The target is a bacterial VCBS repeat-containing protein.

Target sequence: MPYAKRYLQTKKMKKSITIFTILICLTGFRQSELILPNTGETLEDLIPDNWKLLDATSGDLNQDGISDLVFAIQKTDRKNIKLNDGVGADTIDLNPRILAIYFGTKTEGFNKQLVSEDFIILRDSPSMDEPFEGFSINKNGILDINFRFWYSAGSWSMSNHKYRFRFQNNEFALIGYDSNEAHRATGEITDYSINFLTKKMKISKGNFSNDEAESVEWKEFHLEKLLTIKSIKKPFELAFNGIYL

Starting minibinder: MNISIFPDAVFARVGNLYFRFSNEKAKGAVLVTSSSDVPFRRIPARDVVEKYGGSLSEEEKEIIYRAALYARENFSGFPEEVKESIEALLSLR

Backbone model:
């Protein structure tokens, strides 16, 4: 399912009032557009003023025996909260979201490893529930990033999505993706399971009313280089073998 | 909106749990799954009450109750097993 943000929705810079761009460019970009700090001792140290925490988890992502940190934050600029006079929620919070990953160190707290301004999608439709469902890190350092789509109007489809990343070659490589999609009215279900290491995709179709899948299809695909958080950039936009990653 | 109503089905979402009641050929289904499960995993209605009931909020229980009540009052011809599933879910309230 395409995410509404893909419709060329322009992020409103908090500097839309900054017709004084010359002065604010020097000071504002240093303060308000500041990239997350390079280091910090605690999660609280890493979150800038005027940003709120959406989710955080810890685990050993790079397998060095030291706990690492993954978190998502959203800006709290009131200028980016839009009113809705139609169906759905009364407001839409269009503030940008950031995914950040920091590695722990032996003698210091945390060092910045990755920042993405695009991977944690917005709730940018008034009929849309919060799509970001959080992180988990397993014992082998696999990072799961979870999304759920549910609309109160305009769509009878619903879906759940799990991206699985492993840190390797100094990147967070996509090693797996799982999704399910269902139609509330008909009960029809479609499941995808992709292993990017074995390069196999399973497609299962069925219905809520039946215990067994009505069809199962296996596809093999070619991939020269694993996708990464950075190369995906925004989830659900990359065409891949009949779906969007 | 956590409840969707159709001419021959009602669908409810409560957290990671999905419920669908369908009047197709006097059959109904209760489906429960987790957002992290692929494929969806089915859970009998009694397990919803016995295994999940303690962790459901009063608001969550009300949503399940309303969907089951809608199905009982607006659809007919359910097999006895499905009627028992509906009554089990109504007991959450």
């Amino acid at each position: 399912m395409p995410y509404a943000k893909r419709y060329l929705q322009t992020k409103k810079m908090k500097k839309s009032i900054t017709i004084f761009t010359i002065l604010i460019c020097l000071t504002g970009f240093r303060q308000s557009e500041l990239i997350l700090p390079n280091t910090g001792e605690t999660l609280e140290d890493l979150i800038p003023d005027n940003w709120k925490l959406l989710d955080a988890t810890s685990g050993d992502l790079n397998q060095d025996g030291i706990s690492d940190l993954v978190f998502a934050i959203q800006k709290t600029d009131r200028k980016n909260i839009k009113l809705n006079d139609g169906v759905g929620a009364d407001t839409i919070d269009l503030n940008p979201r950031i995914l950040a990953i920091y590695f722990g160190t032996k003698t210091e707290g945390f060092n910045k490893q990755l920042v993405s301004e695009d991977f944690i999608i917005l709730r940018d439709s008034p009929s849309m529930d919060e799509p970001f469902e959080g992180f988990s890190i397993n014992k082998n350092g696999i990072l799961d990033i979870n999304f759920r789509f549910w609309y109160s109007a305009g769509s009878w489809s619903m879906s759940n999505h799990k991206y699985r990343f492993r840190f390797q070659n100094n990147e967070f490589a996509l090693i797996g993706y799982d999704s399910n999609e269902a139609h509330r009215a008909t009960g029809e279900i479609t499941d995808y399971s992709i292993n990017f290491l074995t390069k196999k995709m399973k497609i299962s179709k069925g219905n809520f009313s039946n215990d067994e899948a009505e069809s199962v299809e296996w596809k093999e695909f070619h991939l020269e280089k694993l996708l990464t958080i950075k190369s995906i950039k925004k989830p659900f936009e990359l065409a891949f073998n009949g779906i969007y990653l | 909106m956590n409840i969707s109503i159709f001419p021959d089905a009602v669908f409810a979402r409560v957290g990671n749990l999905y419920f669908r009641f369908s009047n197709e050929k006097a059959k109904g289904a209760v489906l429960v799954t987790s957002s992290s499960d692929v494929p969806f995993r089915r859970i009998p209605a009694r397990d919803v009450v016995e295994k999940y009931g303690g962790s459901l909020s009063e608001e969550e229980k009300e949503i399940i109750y309303r969907a089951a009540l809608y199905a009982r009052e607006n659809f007919s011809g359910f097999p006895e097993e499905v009627k028992e599933s509906i009554e089990a879910l109504l007991s959450l309230r």

All structures and effects described here were predicted by computation, not measured by experiment.

## Mutant 1: F6M, A29V, F40Y

In the starting binder, strand residue F6 rested on target W156, R184 and A185, strand residue A29 on target S209, and loop residue F40 on target N180, A182, I189 and F208. With all three substituted, predicted binding appeared greatly diminished. No reliable complex emerged, so the loss could not be traced to any one position.

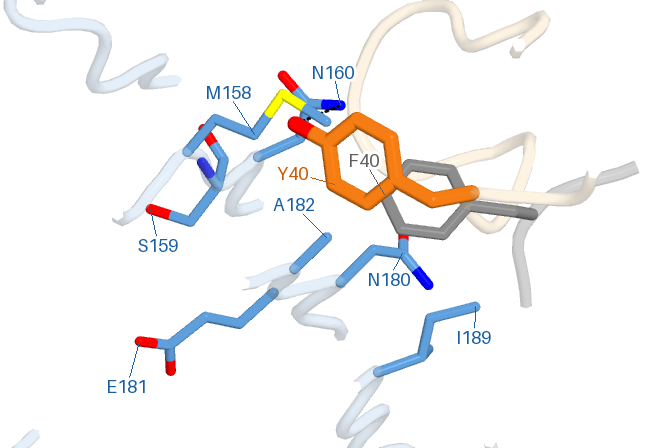
F40Y near target N180, A182 and I189, with the old side chain gray, the new one orange and target residues blue. Each close-up shows one of several predicted models, with close polar atoms joined by dashes; only those that persist from model to model count as bonds in the text.

## Mutant 2: R13M

R13, on the binder's second strand, formed a salt bridge with target D129 and lay against W150, close to the like-charged R148. For R13M, the model expected binding to fall sharply, and it could not place the binder with confidence. Methionine keeps a long, flexible chain but has no charge, so the salt bridge probably mattered more than any repulsion from R148.

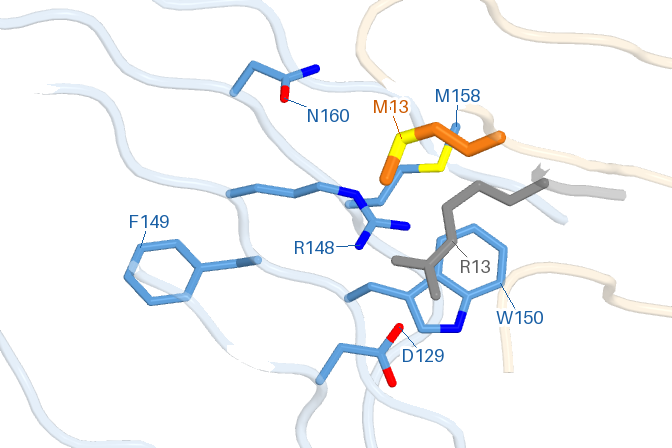
R13M near target D129, R148 and W150.

## Mutant 3: R20V, S36W, F40L

R20, on the third strand, hydrogen-bonded to the backbone of target R184 and A185 and lay across T186, G187 and F208. Loop residue S36 grazed target K162, while F40 covered the patch around target I189. Our calculations indicated that these substitutions strongly disfavored complex formation. The pose was uncertain, but valine's side chain cannot donate hydrogen bonds, which may have contributed.

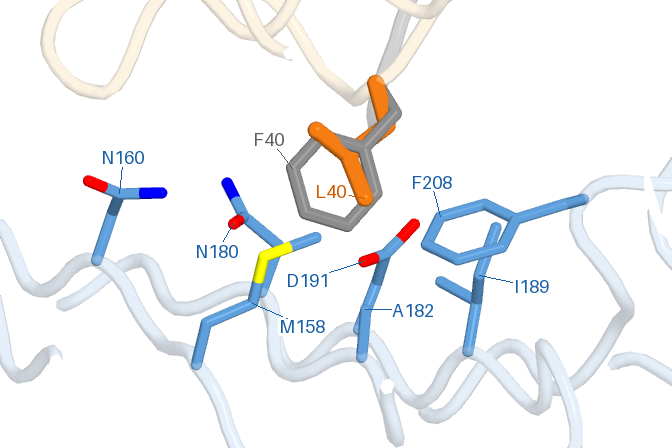
F40L near target N180, A182, I189 and F208.

## Mutant 4: F11S, R13M, P39H

F11, on the second strand, nestled among target W150, M158, R184 and F208. R13 paired with target D129, and loop residue P39 touched target D191. In the presence of these substitutions, modelled binding appeared far weaker, with no dependable pose. R13M alone had done as much, so little could be learned about the other two.

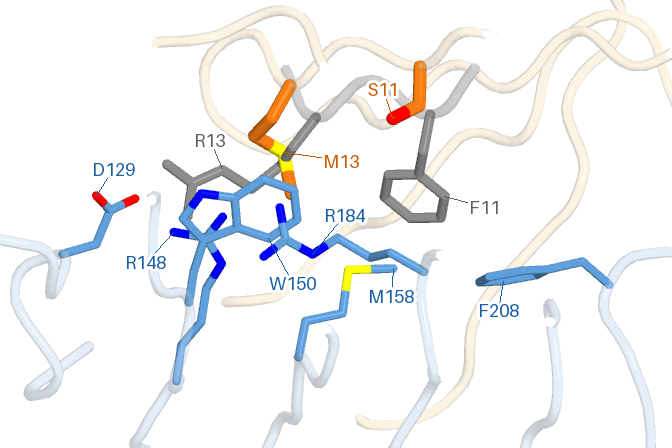
R13M and F11S near target D129, W150, M158 and F208.

## Mutant 5: S4D, P7E, R20W

S4, on the first strand, hydrogen-bonded to target R184, loop residue P7 had no lasting contact, and R20 bonded to the target backbone. For this mutant, the model expected binding to rise greatly, and it became the template, the basis for further substitutions.

D4 formed a salt bridge with target R184 and touched W156, while E7 stayed clear. W20 kept arginine's backbone hydrogen bonds and packing, and also reached target S209. The new charge pair and the rigid indole, which can both pack and donate a hydrogen bond, were plausible contributors, though neither was tested alone.

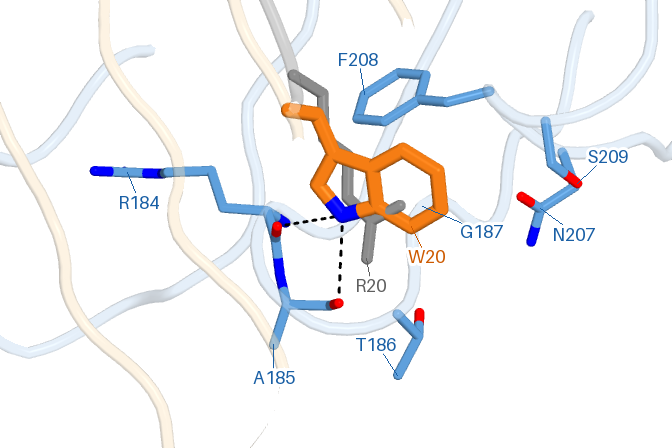
R20W near target R184, A185, T186, G187 and F208.

## Mutant 6: F11W, R13V, V38L

F11 and R13 flanked target W150, and loop residue V38 lay on target D178, S179 and N180. Our calculations indicated that these substitutions heavily disfavored binding. W11 kept phenylalanine's partners, and L38 added contacts with target N160 and H161. V13 still touched W150 but could not pair with D129, the likeliest source of the loss.

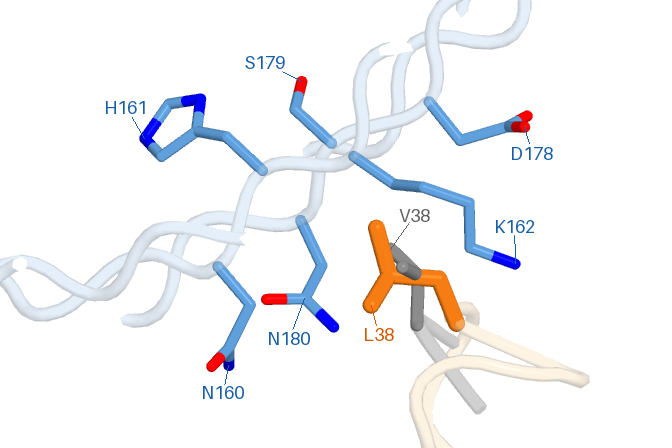
V38L near target N160, H161, D178, S179 and N180.

## Mutant 7: D4Q, F11Q, R13F

D4 and R13 made salt bridges with target R184 and D129, respectively, and F11 sat against target W150 and F208. With all three replaced, predicted binding appeared severely diminished. The model settled on no trustworthy arrangement, perhaps because both charges were gone and a polar amide had replaced a hydrophobic ring.

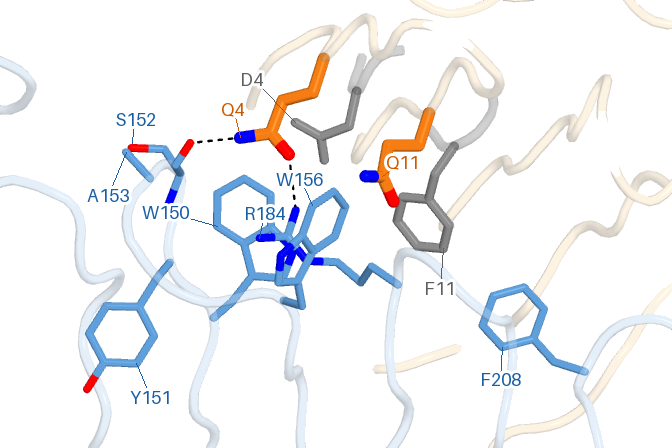
F11Q and D4Q near target W150, W156, R184 and F208.

## Mutant 8: P39R

In the template, loop residue P39 only brushed target N180 and D191. For P39R, the model expected binding to hold, and the template was kept. The arginine lay against D191 without forming a salt bridge and approached target K202, so attraction and repulsion may have roughly cancelled.

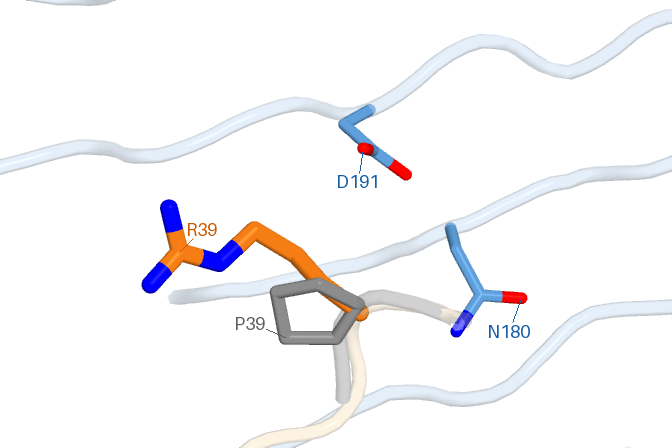
P39R near target N180 and D191.

## Mutant 9: V38E

V38 rested on the target strand bearing D178, S179 and N180. Our calculations indicated that V38E was about neutral toward complex formation, and it was not adopted. The glutamate made no steady contact, while binder P39 and F40 picked up target N180 and M158, respectively. The loop seemed able to compensate.

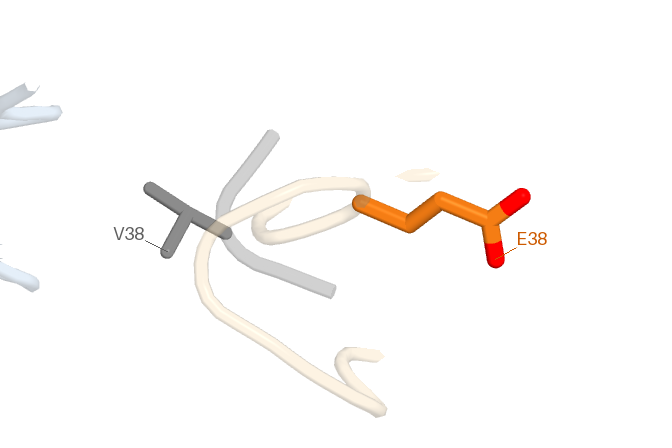
V38E, with the old binder overlaid on the new pose and no target residue near enough to draw.

## Mutant 10: W20Y

W20 hydrogen-bonded to the backbone of target R184 and A185 and covered T186, G187, F208 and S209. In the presence of W20Y, predicted binding appeared diminished. Tyrosine kept most of the packing but bonded to the T186 backbone instead, and binder R42 lost its salt bridge with target D211. Aromatic character alone seemed insufficient, and the placement of the hydrogen-bond donor probably mattered.

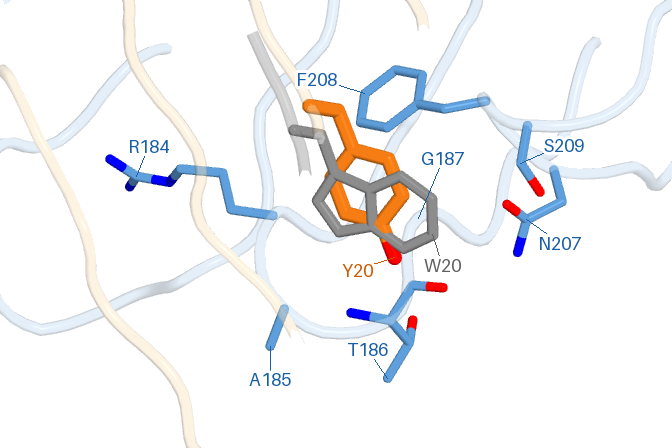
W20Y near target R184, A185, T186 and F208.

## Mutant 11: E24K, T33R, S35P

Among these binder loop residues, E24 had no stable contact, T33 hydrogen-bonded to target N160, and S35 touched target E133. For this mutant, the model expected binding to rise, and it became the template.

R33 still bonded to N160 and added a salt bridge with E133, despite lying against target R148. K24 stayed off the target and P35 barely met it, although binder K25 gained a hydrogen bond to the backbone of target T186. The salt bridge was an appealing explanation, but its share was not isolated.

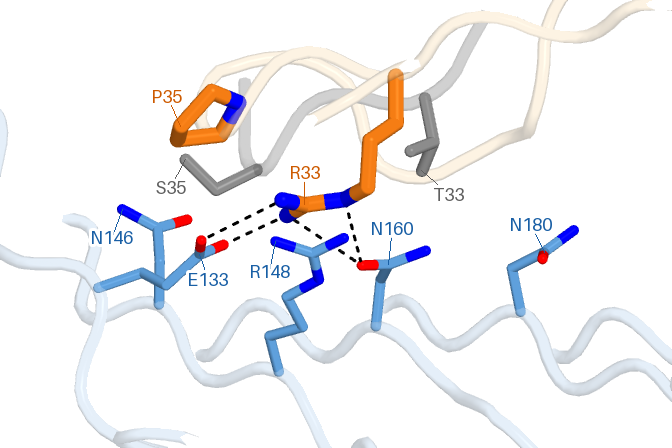
T33R and S35P near target E133, R148 and N160.

## Mutant 12: F11L, S36D, F40I

F11 contacted target W150, M158, R184 and F208, S36 skimmed target K162, and F40 lay on target M158, N180, A182 and F208. Our calculations indicated that the substitutions were roughly neutral, so the template stood. L11 retained all its partners but M158, D36 remained peripheral, and I40 met target N180, I189 and F208. Aliphatic side chains apparently could stand in for both rings.

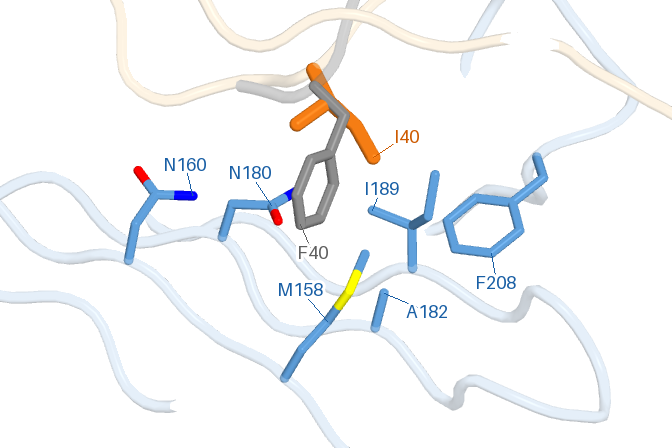
F40I near target N180, I189 and F208.

## Mutant 13: S36G

S36 sat in a binder loop, scarcely reaching target K162. In the presence of S36G, predicted binding appeared enhanced, and this mutant became the template. The G36 backbone hydrogen-bonded to target E133 and K162, and binder V38 gained target H161. Glycine's small size and conformational freedom probably let the loop's main chain settle closer.

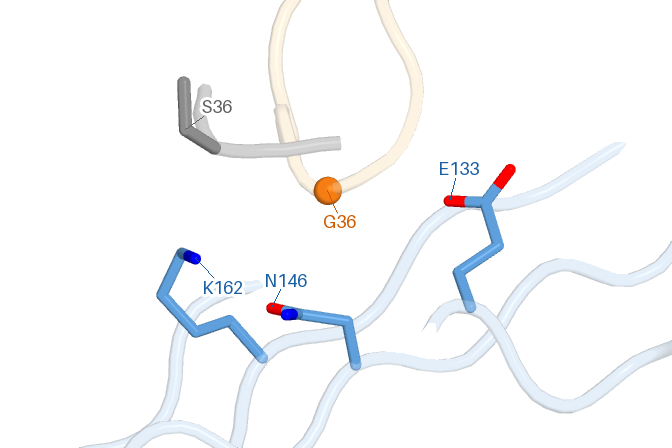
S36G near target E133, N146 and K162.

## Mutant 14: F6L, R13K, R42A

F6 lay on target W156, R184 and A185, R13 paired with target D129, and loop residue R42 touched target S209 and paired with D211. For this mutant, the model expected binding to fall. L6 lost R184, A42 hardly reached D211, and K13 made no salt bridge while remaining near target R148. Positive charge alone seemed not to reproduce arginine's reach, although any of these losses could have contributed.

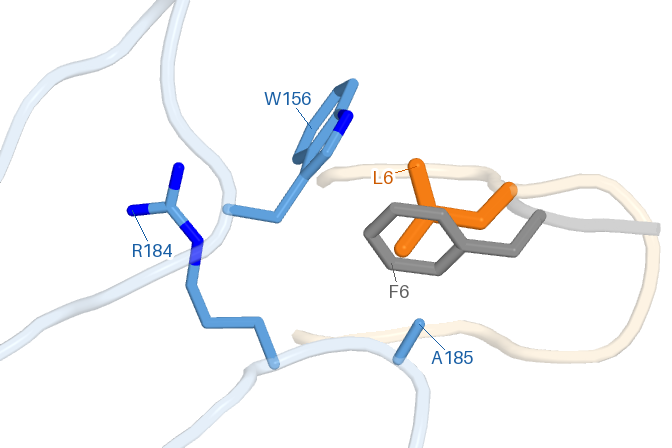
F6L near target W156, R184 and A185.

## Mutant 15: G28N

G28, on the binder's fourth strand, made only glancing contact with target S209. Our calculations indicated that G28N was neutral toward binding, and it was set aside. The asparagine found no lasting partner, suggesting that this position lay outside the working interface.

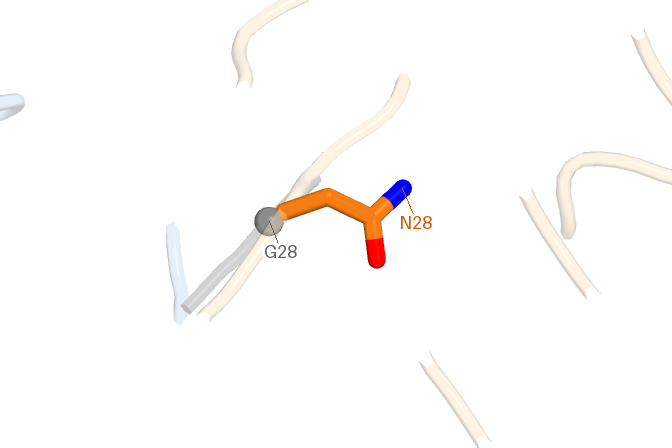
G28N, with no target residue near enough to draw.

## Mutant 16: K25Y

Loop residue K25 hydrogen-bonded to the backbone of target T186 and formed a salt bridge with E188. In the presence of K25Y, modelled binding appeared unaffected, and the template stayed. Tyrosine only grazed those residues, so the lysine's bonds probably added little, as is common for solvent-exposed charge pairs.

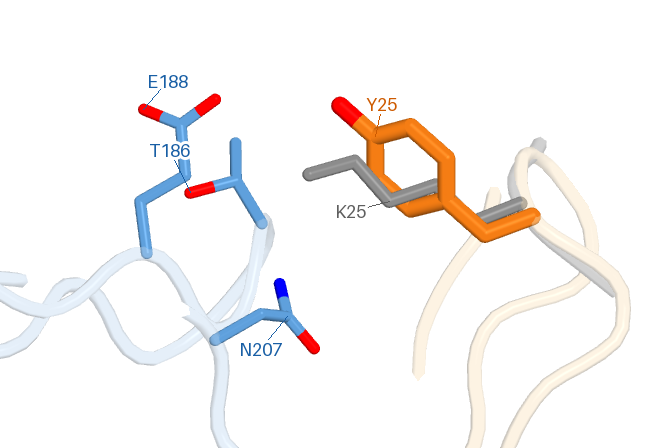
K25Y near target T186, E188 and N207.

## Mutant 17: D4S, F6L, D37L

D4 and F6 both engaged target R184, while loop residue D37 just touched target N160. For this mutant, the model expected binding to fall steeply. S4 barely reached R184, L6 kept only target W156 and A185, and L37 had no steady partner. Binder G36 and V38 also lost backbone hydrogen bonds to target E133 and N160, respectively. Releasing R184 or disturbing the loop could each have been responsible.

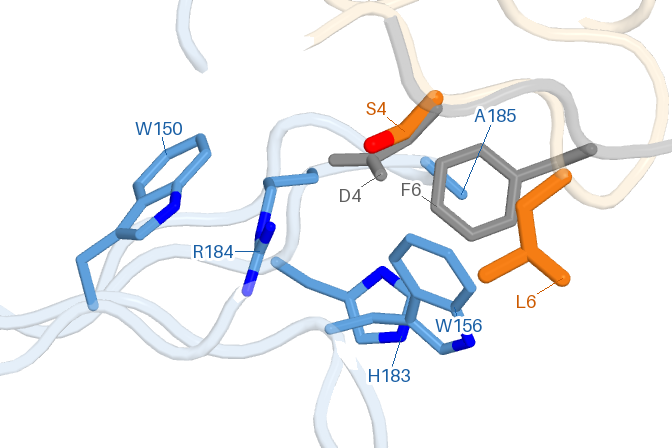
F6L and D4S near target W156, R184 and A185.

## What the predictions favor

The best design was mutant 13, carrying S4D, P7E, R20W, E24K, T33R, S35P and S36G. It had a confidently modelled interface and was predicted to bind far better than the start.

Final sequence: MNIDIFEDAVFARVGNLYFWFSNKKAKGAVLVRSPGDVPFRRIPARDVVEKYGGSLSEEEKEIIYRAALYARENFSGFPEEVKESIEALLSLR

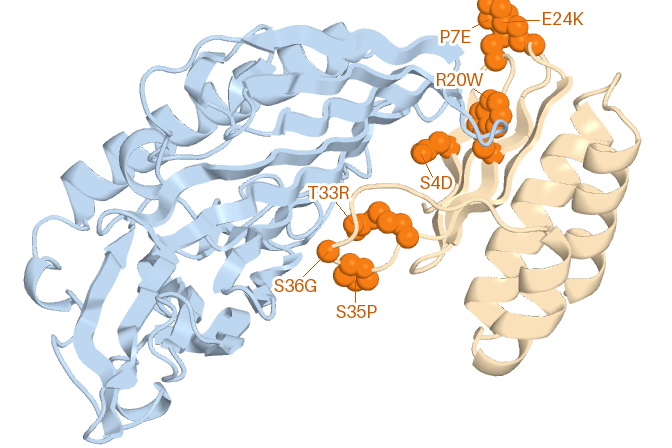
The final complex, with the target pale blue, the binder pale orange and side chains that differ from the start as orange spheres.

Single substitutions gave the firmest guidance. The predictions favored arginine at binder position 13, facing target D129; tryptophan over tyrosine at 20, bonding to the target R184 and A185 backbone; and glycine at 36, beside target E133 and K162.

Combined substitutions suggested keeping D4 and F6 against target R184, R33 against target E133, R42 against target D211, and hydrophobic side chains at 11 and 40, near target W150, M158 and F208. Binder positions 25, 28, 38 and 39 tolerated the single changes tried. Above all, the predictions argued against replacing R13 or loosening the binder's hold on target R184.